Student: The target is CTP synthetase from Halobacteria: MSEESQPTRAIVAGPDADGLGEALENEGVDVTRLDGVISRPQLEEAGIVDADLYVLTDVGQATTIPIVCDLTDEIRTVVYTEDSIPEFVKAQLDIAVDPKLLTPAIVAEELLG

The starting binder is an antibody Fv, numbered sequentially along each chain: VH: QVQLQESGPGLVKPSETLSLTCTVSGFSVSDYLLHWVRQAPGKGLEWLGVIDRYGYTDYNTPFTSRLTISVDTSKNQFSLKLSSVTAADTAVYYCAREFLGALGHWGQGTLVTVSS VL: EIVLTQSPDFQSVTPKEKVTITCRASQSVYKELHWYQQKPDQSPKLLIKHAKRLFSGIPSRFSGSGSGTDFTLTINSLEAEDAATYYCQQSDKWSYTFGQGTKLEIK

Backbone model:
């Protein structure tokens, strides 16, 4: 039991077209959003070292996964896309979810449970 | 509160069809991947099959000709039918809910005995 | 079909000892490996999901590790209530498969 627990912090990369970032916000998650070409300094400025979740919604930025894993040991990496995930990313990834399989509301709820 | 409960006949005659229903509460059957798993007495766990939110199924290879998994959204239930049973199909049958590959919620299981 | 092979099949253990159970997959399952505990006459209970993530309500003496083909479940200070059969399960591909089980008994 902890009355002083901090809210879950997530960094959501990409356009969030299927709404997982929004669903996380609805569950009370503190979401920082990054879009476009994402660099290591941008991840650091967004607070990746202290974040609980990194959510990638654009496989064009899949190389951020190795960068995130190099910056922190304790983050959960989640890819939320129907696109194919490159093999080198899949080997480092904690969770990959196809939006067609699970809705963003369900995914958000279960990630926080 | 998430709950799953298996129901159906506990005794089935050889060559007949085993039919079980899983009734769920605390979630909709249309939102999750739903599984059947069985365990013969004294043996390990055996995955039977899955149904997804669109009604697509996949069955463990030995059962593809005999197994049907279906869903009834209006009753919030999903079901298993296993045809042409033999004594080898005697087992405890479990329904389970998956999230991202892990079966986090299970029914209590129901023993089905195949015997004359 | 992805075959999961557990070791050992059976182990008699003393309370408070550290226990290690292994699961080896016939091909890479990445981190899609989960661990279950089943006590006599009970349903399986999820312990560890995705190789190392402790399921809600599970005591911290349980831990998991590994990726790819080699996975380990560890009980760091065995309690008498941990006498059970333990299964690994992969979810990289349908058909999901289970290991054959590891039975732990208390001396």
């Amino acid at each position: 039991m902890s009355e002083e627990s901090q809210p879950t912090r997530a960094i959501v990369a990409g356009p969030d077209a299927d709404g997982l970032g929004e669903a996380l916000e609805n569950e009370g998650v503190d979401v920082t959003r990054l879009d476009g070409v994402i660099s290591r300094p941008q991840l650091e400025e967004a607070g990746i070292v202290d974040a609980d979740l990194y959510v990638l919604t654009d496989v064009g930025q899949a190389t951020t996964i190795p960068i995130v894993c190099d910056l922190t040991d304790e983050i959960r990496t989640v890819v939320y896309t129907e696109d194919s995930i490159p093999e080198f990313v899949k080997a480092q990834l904690d969770i990959a979810v196809d939006p067609k399989l699970l809705t963003p509301a369900i995914v958000a709820e279960e990630l926080l449970g | 509160q998430v709950q799953l409960q298996e129901s159906g006949p506990g005794l089935v005659k050889p060559s007949e069809t085993l039919s079980l229903t899983c009734t769920v509460s605390g979630f909709s059957v249309s939102d999750y991947l739903l599984h059947w798993v069985r365990q013969a007495p004294g043996k390990g766990l055996e995955w039977l099959g899955v149904i997804d939110r669109y009604g697509y199924t996949d069955y463990n290879t030995p059962f593809t000709s005999r197994l049907t998994i279906s869903v009834d959204t209006s009753k919030n239930q999903f079901s298993l039918k296993l045809s042409s049973v033999t004594a080898a199909d005697t087992a405890v049958y479990y329904c389970a809910r998956e999230f991202l590959g892990a079966l986090g919620h299970w029914g209590q299981g129901t023993l089905v005995t195949v015997s004359s | 079909e992805i075959v999961l092979t557990q070791s050992p099949d059976f182990q008699s253990v003393t309370p408070k000892e550290k226990v290690t159970i292994t699961c080896r997959a016939s091909q890479s399952v990445y981190k899609e490996l989960h661990w279950y505990q089943q006590k006599p006459d009970q349903s399986p209970k999820l312990l560890i999901k995705h190789a190392k993530r402790l399921f809600s309500g599970i005591p911290s003496r349980f831990s998991g590790s590994g990726s790819g083909t080699d996975f380990t479940l560890t009980i760091n200070s065995l309690e008498a209530e941990d006498a059970a059969t333990y299964y690994c399960q992969q979810s990289d591909k349908w058909s999901y498969t289970f290991g054959q089980g590891t039975k732990l008994e208390i001396k």

How does it sit?

Tutor: Every structure and outcome here is computed, with no measurement behind it. Heavy-chain D31 and Y32 rest against target I106, while heavy-chain Y32, R97 and F99 gather around target E110, the arginine forming a salt bridge. Heavy-chain L100 meets target I95, and heavy-chain Y54 meets target K100. Light-chain Y30 lies along target E87, K90 and A91. Light-chain K31 and D92 pair with the opposite charges of target D94 and K90, whereas light-chain R53 faces another positive residue, target R76.

Student: What does Y to P at light-chain position 30 do?

Tutor: It gives a far poorer predicted binder. The tyrosine hydrogen-bonds to target E87 and covers target K90 and A91, and the variant cannot be placed reliably. Proline lacks both the aromatic ring and the hydroxyl, and may also distort the loop.

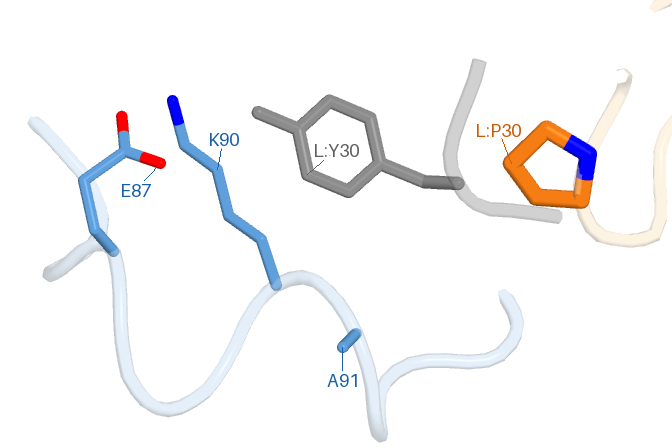
Y to P at light-chain position 30 beside target E87, K90 and A91, with the old side chain gray, the new orange and the target blue. Throughout, dashed lines are the polar contacts of just the one model drawn; the text goes by what most predictions agree on, which may be fewer bonds.

Student: And K to V at light-chain position 31, with R to D at 53?

Tutor: The pair ranks far lower, with no dependable binding orientation. Valine cannot keep the salt bridge to target D94. Aspartate might seem a good partner for target R76, but this round cannot separate the two effects.

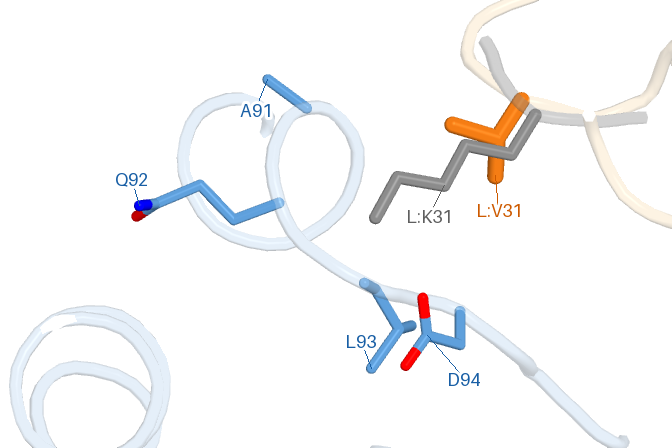
K to V at light-chain position 31, near target Q92 and D94.

Student: What about heavy-chain R to N at position 97 and F to W at 99, plus light-chain E to N at 32 and D to W at 92?

Tutor: Together they are expected to hurt badly, and the pose becomes uncertain. They remove the charges that pair with target E110 and K90, a plausible cost, though no single change can be blamed.

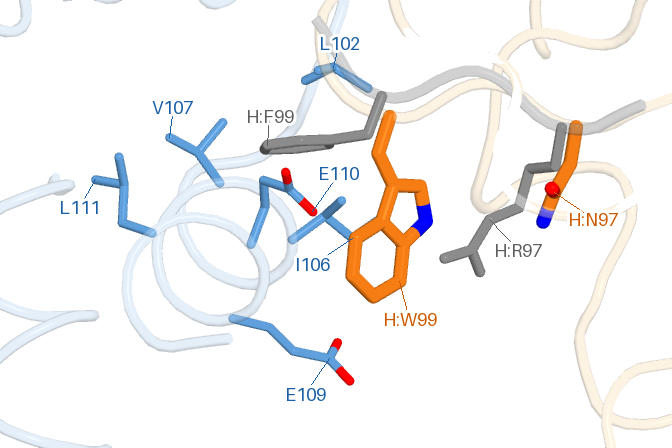
Heavy-chain R to N at position 97 and F to W at 99, near target I106 and E110.

Student: And F to Q at heavy-chain position 99 alone?

Tutor: That ranks higher and becomes the incumbent, the design that later changes build on. Both side chains lie against target E110. A polar amide probably suits that carboxylate better than a hydrophobic ring does.

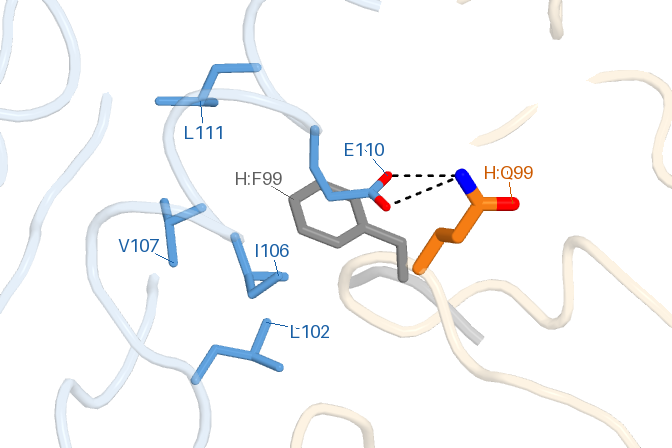
F to Q at heavy-chain position 99, beside target E110.

Student: What happens with D to E at heavy-chain position 52?

Tutor: Predicted binding is about level, so the incumbent stays. Either acid only grazes target L101. Elsewhere, light-chain K31 settles against target D94, while heavy-chain R53 loses contact with target T103.

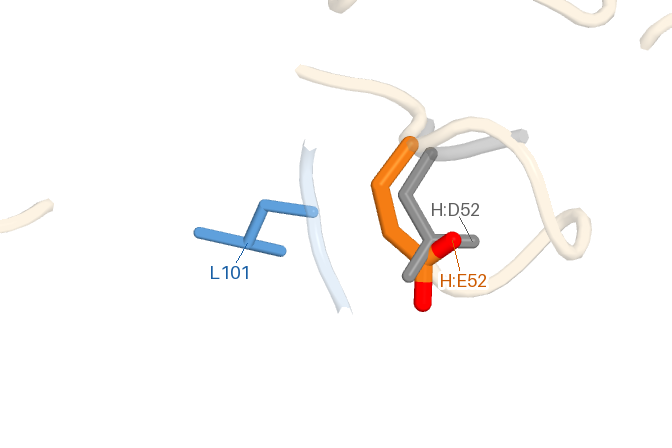
D to E at heavy-chain position 52, near target L101.

Student: How about heavy-chain R to H at position 53 and Y to E at 54, with light-chain K to R at 31 and D to K at 92?

Tutor: That design is predicted to bind much worse and has no trustworthy placement. Light-chain position 92 now carries the same charge as its former partner, target K90, and the heavy-chain arginine against target T103 is gone. Either could contribute.

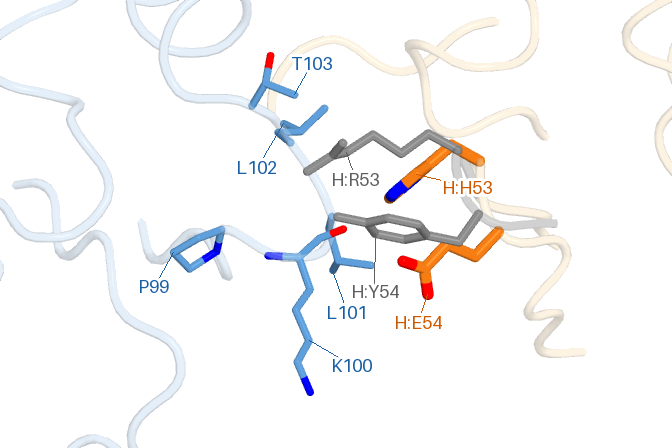
Heavy-chain R to H at position 53 and Y to E at 54, near target K100 and T103.

Student: And L to H at heavy-chain position 100?

Tutor: It ranks far below the incumbent. Leucine nestles among target I95, E110 and L111, whereas the histidine variant finds no clear fit. This largely hydrophobic patch probably accommodates a polar ring poorly.

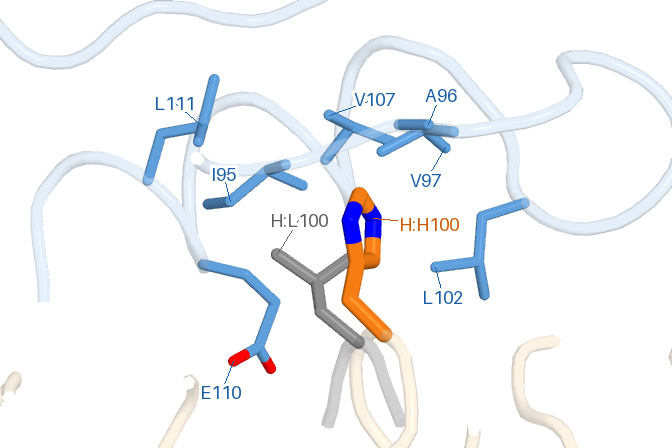
L to H at heavy-chain position 100, laid onto the earlier design's pose, near target I95, E110 and L111.

Student: What about R to S at heavy-chain position 53?

Tutor: This too is a much poorer predicted binder, with an unresolved pose. Arginine reaches target T103, and serine is probably too short to support that loop.

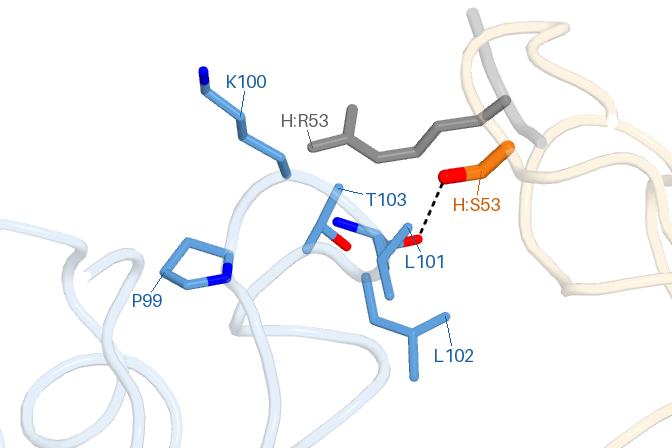
R to S at heavy-chain position 53, beside target P99 through T103.

Student: And K to R at light-chain position 31 by itself?

Tutor: It is expected to help, and it is carried forward. Arginine keeps the salt bridge to target D94, lies against that residue and adds a hydrogen bond to the backbone of target Q92. Its broad guanidinium group seems able to serve both partners.

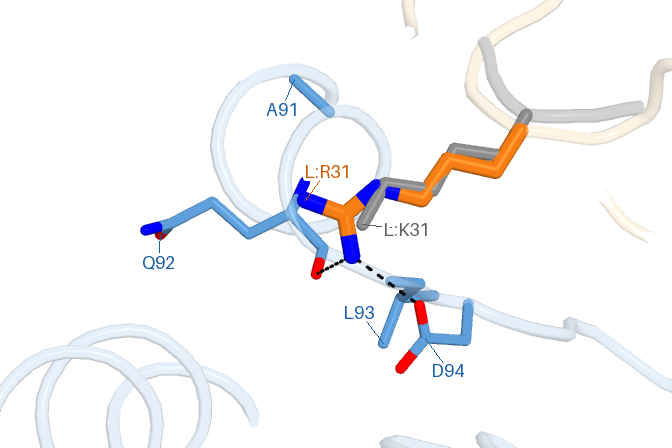
K to R at light-chain position 31, with target Q92 and D94.

Student: What follows from light-chain R to I at position 31 and R to L at 53?

Tutor: The design ranks far lower, and its placement is unreliable. Hydrocarbon side chains cannot reproduce the first arginine's bonds to target Q92 and D94, or the second's to the backbone of target L111 and G113. Either loss may matter.

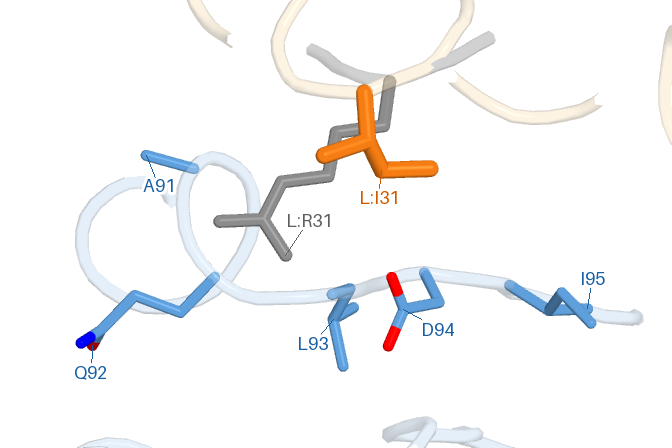
R to I at light-chain position 31, near target Q92, D94 and I95.

Student: How about heavy-chain Y to I at position 32 and Y to P at 54, with light-chain R to Y at 31 and K to P at 49?

Tutor: The combination is predicted to bind far worse, with no settled orientation. It removes a ring against target I106 and a charge paired with target D94. The prolines replace residues with only marginal contacts, but might strain the backbone.

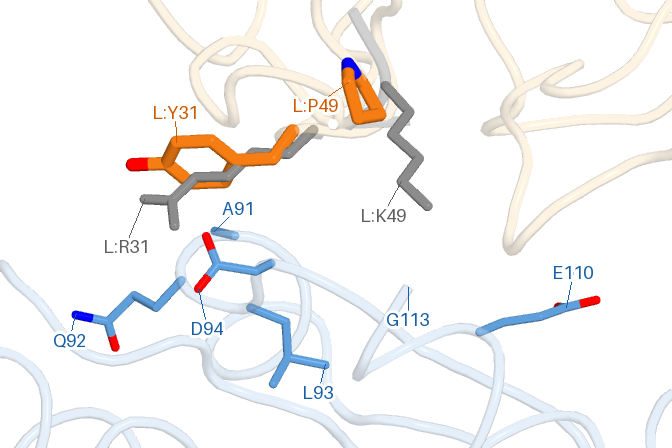
Light-chain R to Y at position 31 and K to P at 49, near target D94, E110 and G113.

Student: And Y to D at heavy-chain position 56, with S to P at light-chain position 95?

Tutor: That is a better predicted binder and the new incumbent. Neither position holds a lasting target contact, before or after. Heavy-chain Y54 gains a hydrogen bond to the backbone of target K100, so the benefit may be indirect.

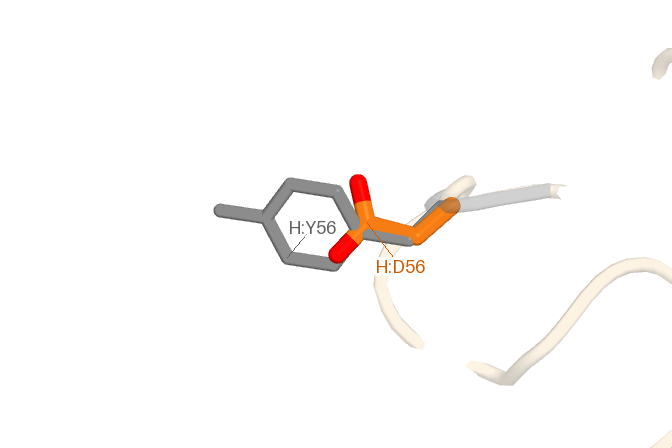
Y to D at heavy-chain position 56, with no target residue close enough to draw.

Student: What about heavy-chain D to Y at position 58 and Q to F at 99, plus light-chain E to Y at 32 and K to S at 52?

Tutor: These are expected to hurt greatly, leaving the pose in doubt. Phenylalanine cannot make the hydrogen bond that glutamine now gives target E110. The other positions have little or no target contact, yet may share the blame.

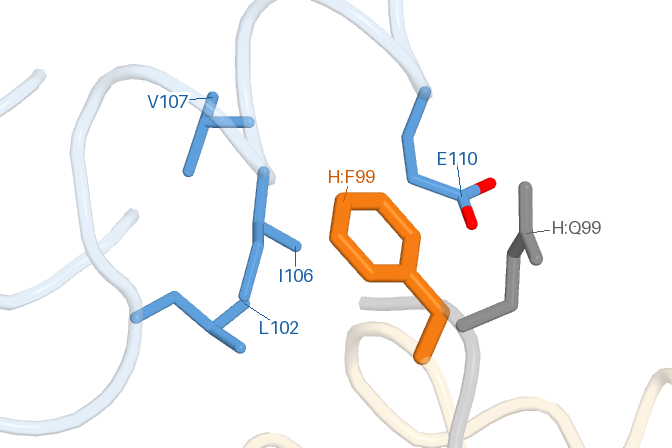
Q to F at heavy-chain position 99, near target I106 and E110.

Student: And H to V at light-chain position 50?

Tutor: It ranks much lower. Histidine leans on target I95, but valine sits against the charged target D94, probably a poorer match. Heavy-chain R53 also loses its packing with target L102, as does light-chain Y30 with target E87, suggesting a wider shift.

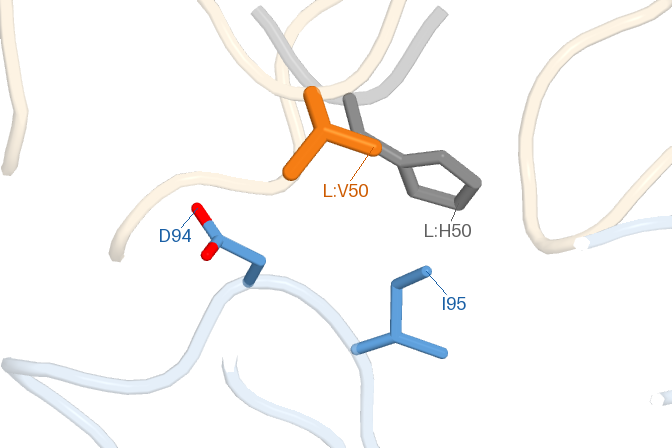
H to V at light-chain position 50, beside target D94 and I95.

Student: What does E to A at light-chain position 32 do?

Tutor: The variant is predicted to bind better and takes over as incumbent. Glutamate only brushes target I95 and A96, and alanine makes no persistent contact. No new bond explains the gain, though removing an acid near target D94 may ease repulsion.

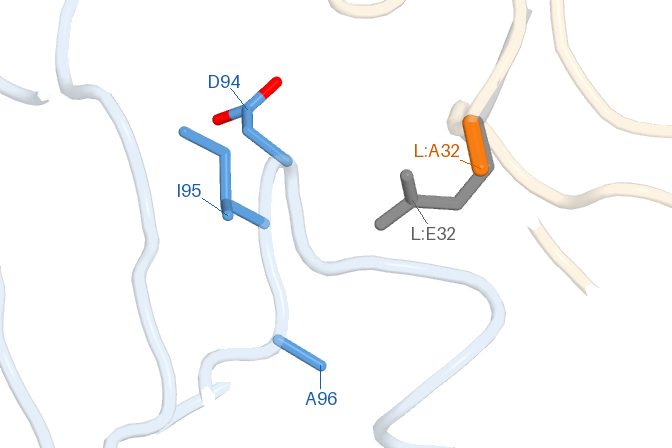
E to A at light-chain position 32, near target D94, I95 and A96.

Student: And light-chain R to T at position 53, F to H at 55, K to G at 93 and W to Y at 94?

Tutor: The set ranks higher, and all four are kept. Threonine still touches target R76 without the like charge, although arginine's backbone hydrogen bonds go. Histidine skims target G113, and the other two make no regular contact. Heavy-chain Y32 and R53 gain hydrogen bonds to target E109 and the L101 backbone, respectively, while target E110 loses its salt bridge with heavy-chain R97 and a hydrogen bond from heavy-chain Q99. Reduced repulsion may help, but no change is isolated.

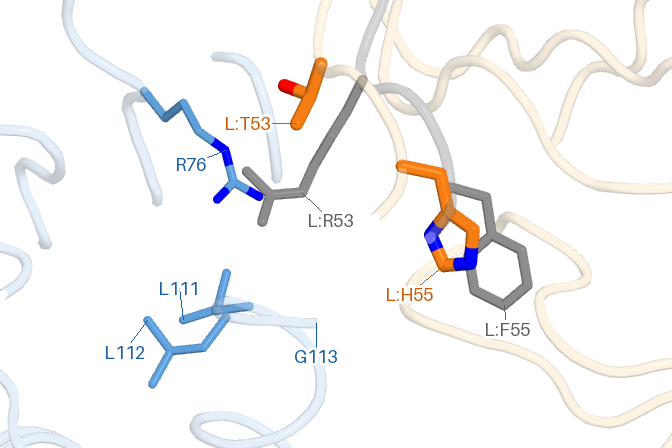
Light-chain R to T at position 53 and F to H at 55, near target R76 and G113.

Student: What about R back to K at light-chain position 31?

Tutor: It ranks about the same, so arginine stays. Lysine now also reaches the backbone of target Q92 while pairing with target D94, which may explain why arginine's earlier advantage fades.

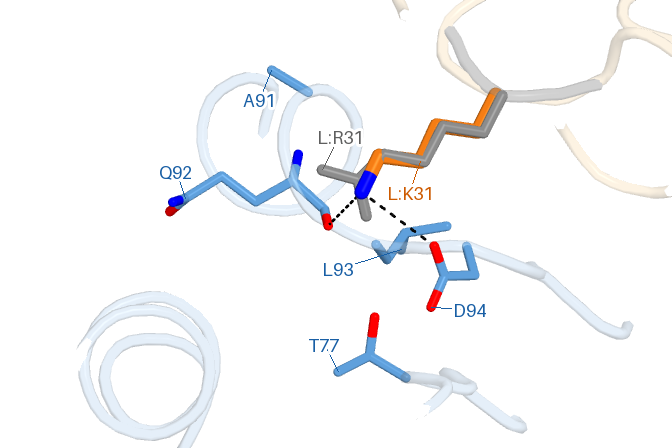
R to K at light-chain position 31, with target Q92 and D94.

Student: Which design is best overall?

Tutor: The incumbent, a far better predicted binder than the start. It carries heavy-chain D56 and Q99, and light-chain R31, A32, T53, H55, G93, Y94 and P95: VH: QVQLQESGPGLVKPSETLSLTCTVSGFSVSDYLLHWVRQAPGKGLEWLGVIDRYGDTDYNTPFTSRLTISVDTSKNQFSLKLSSVTAADTAVYYCAREQLGALGHWGQGTLVTVSS VL: EIVLTQSPDFQSVTPKEKVTITCRASQSVYRALHWYQQKPDQSPKLLIKHAKTLHSGIPSRFSGSGSGTDFTLTINSLEAEDAATYYCQQSDGYPYTFGQGTKLEIK

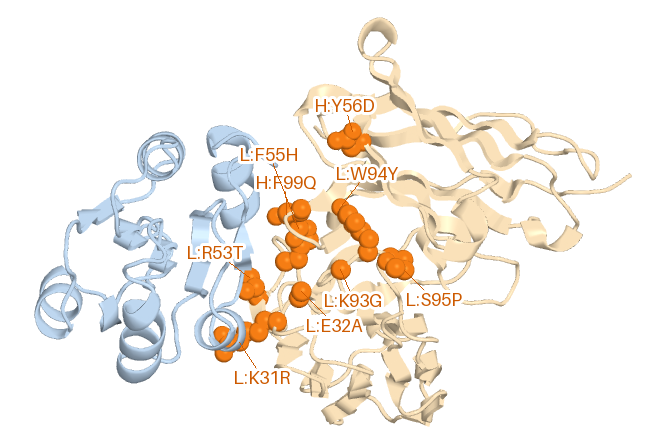
The whole final complex, with the target pale blue, the binder pale orange and side chains that differ from the start as orange spheres.

Student: So what does this target want from a binder?

Tutor: The predictions favor a hydrophobic center with polar partners around it. Heavy-chain L100 covers target I95 and L111, light-chain H50 also meets target I95, and glutamine at heavy-chain position 99 suits target E110. Heavy-chain Y32 rests on the helix at target I106, while heavy-chain R53 and Y54 hydrogen-bond to the loop backbone around target K100. On the light chain, they favor tyrosine at 30 for target E87, arginine or lysine at 31 for target D94, and a small neutral residue at 32. Light-chain D92 opposite target K90 and a neutral light-chain residue 53 beside target R76 look suitable, though both rest on grouped changes.

They disfavor histidine at heavy-chain position 100, serine at heavy-chain 53, proline at light-chain 30, valine at light-chain 50, and combinations that strip away the charged partners of target K90 or D94.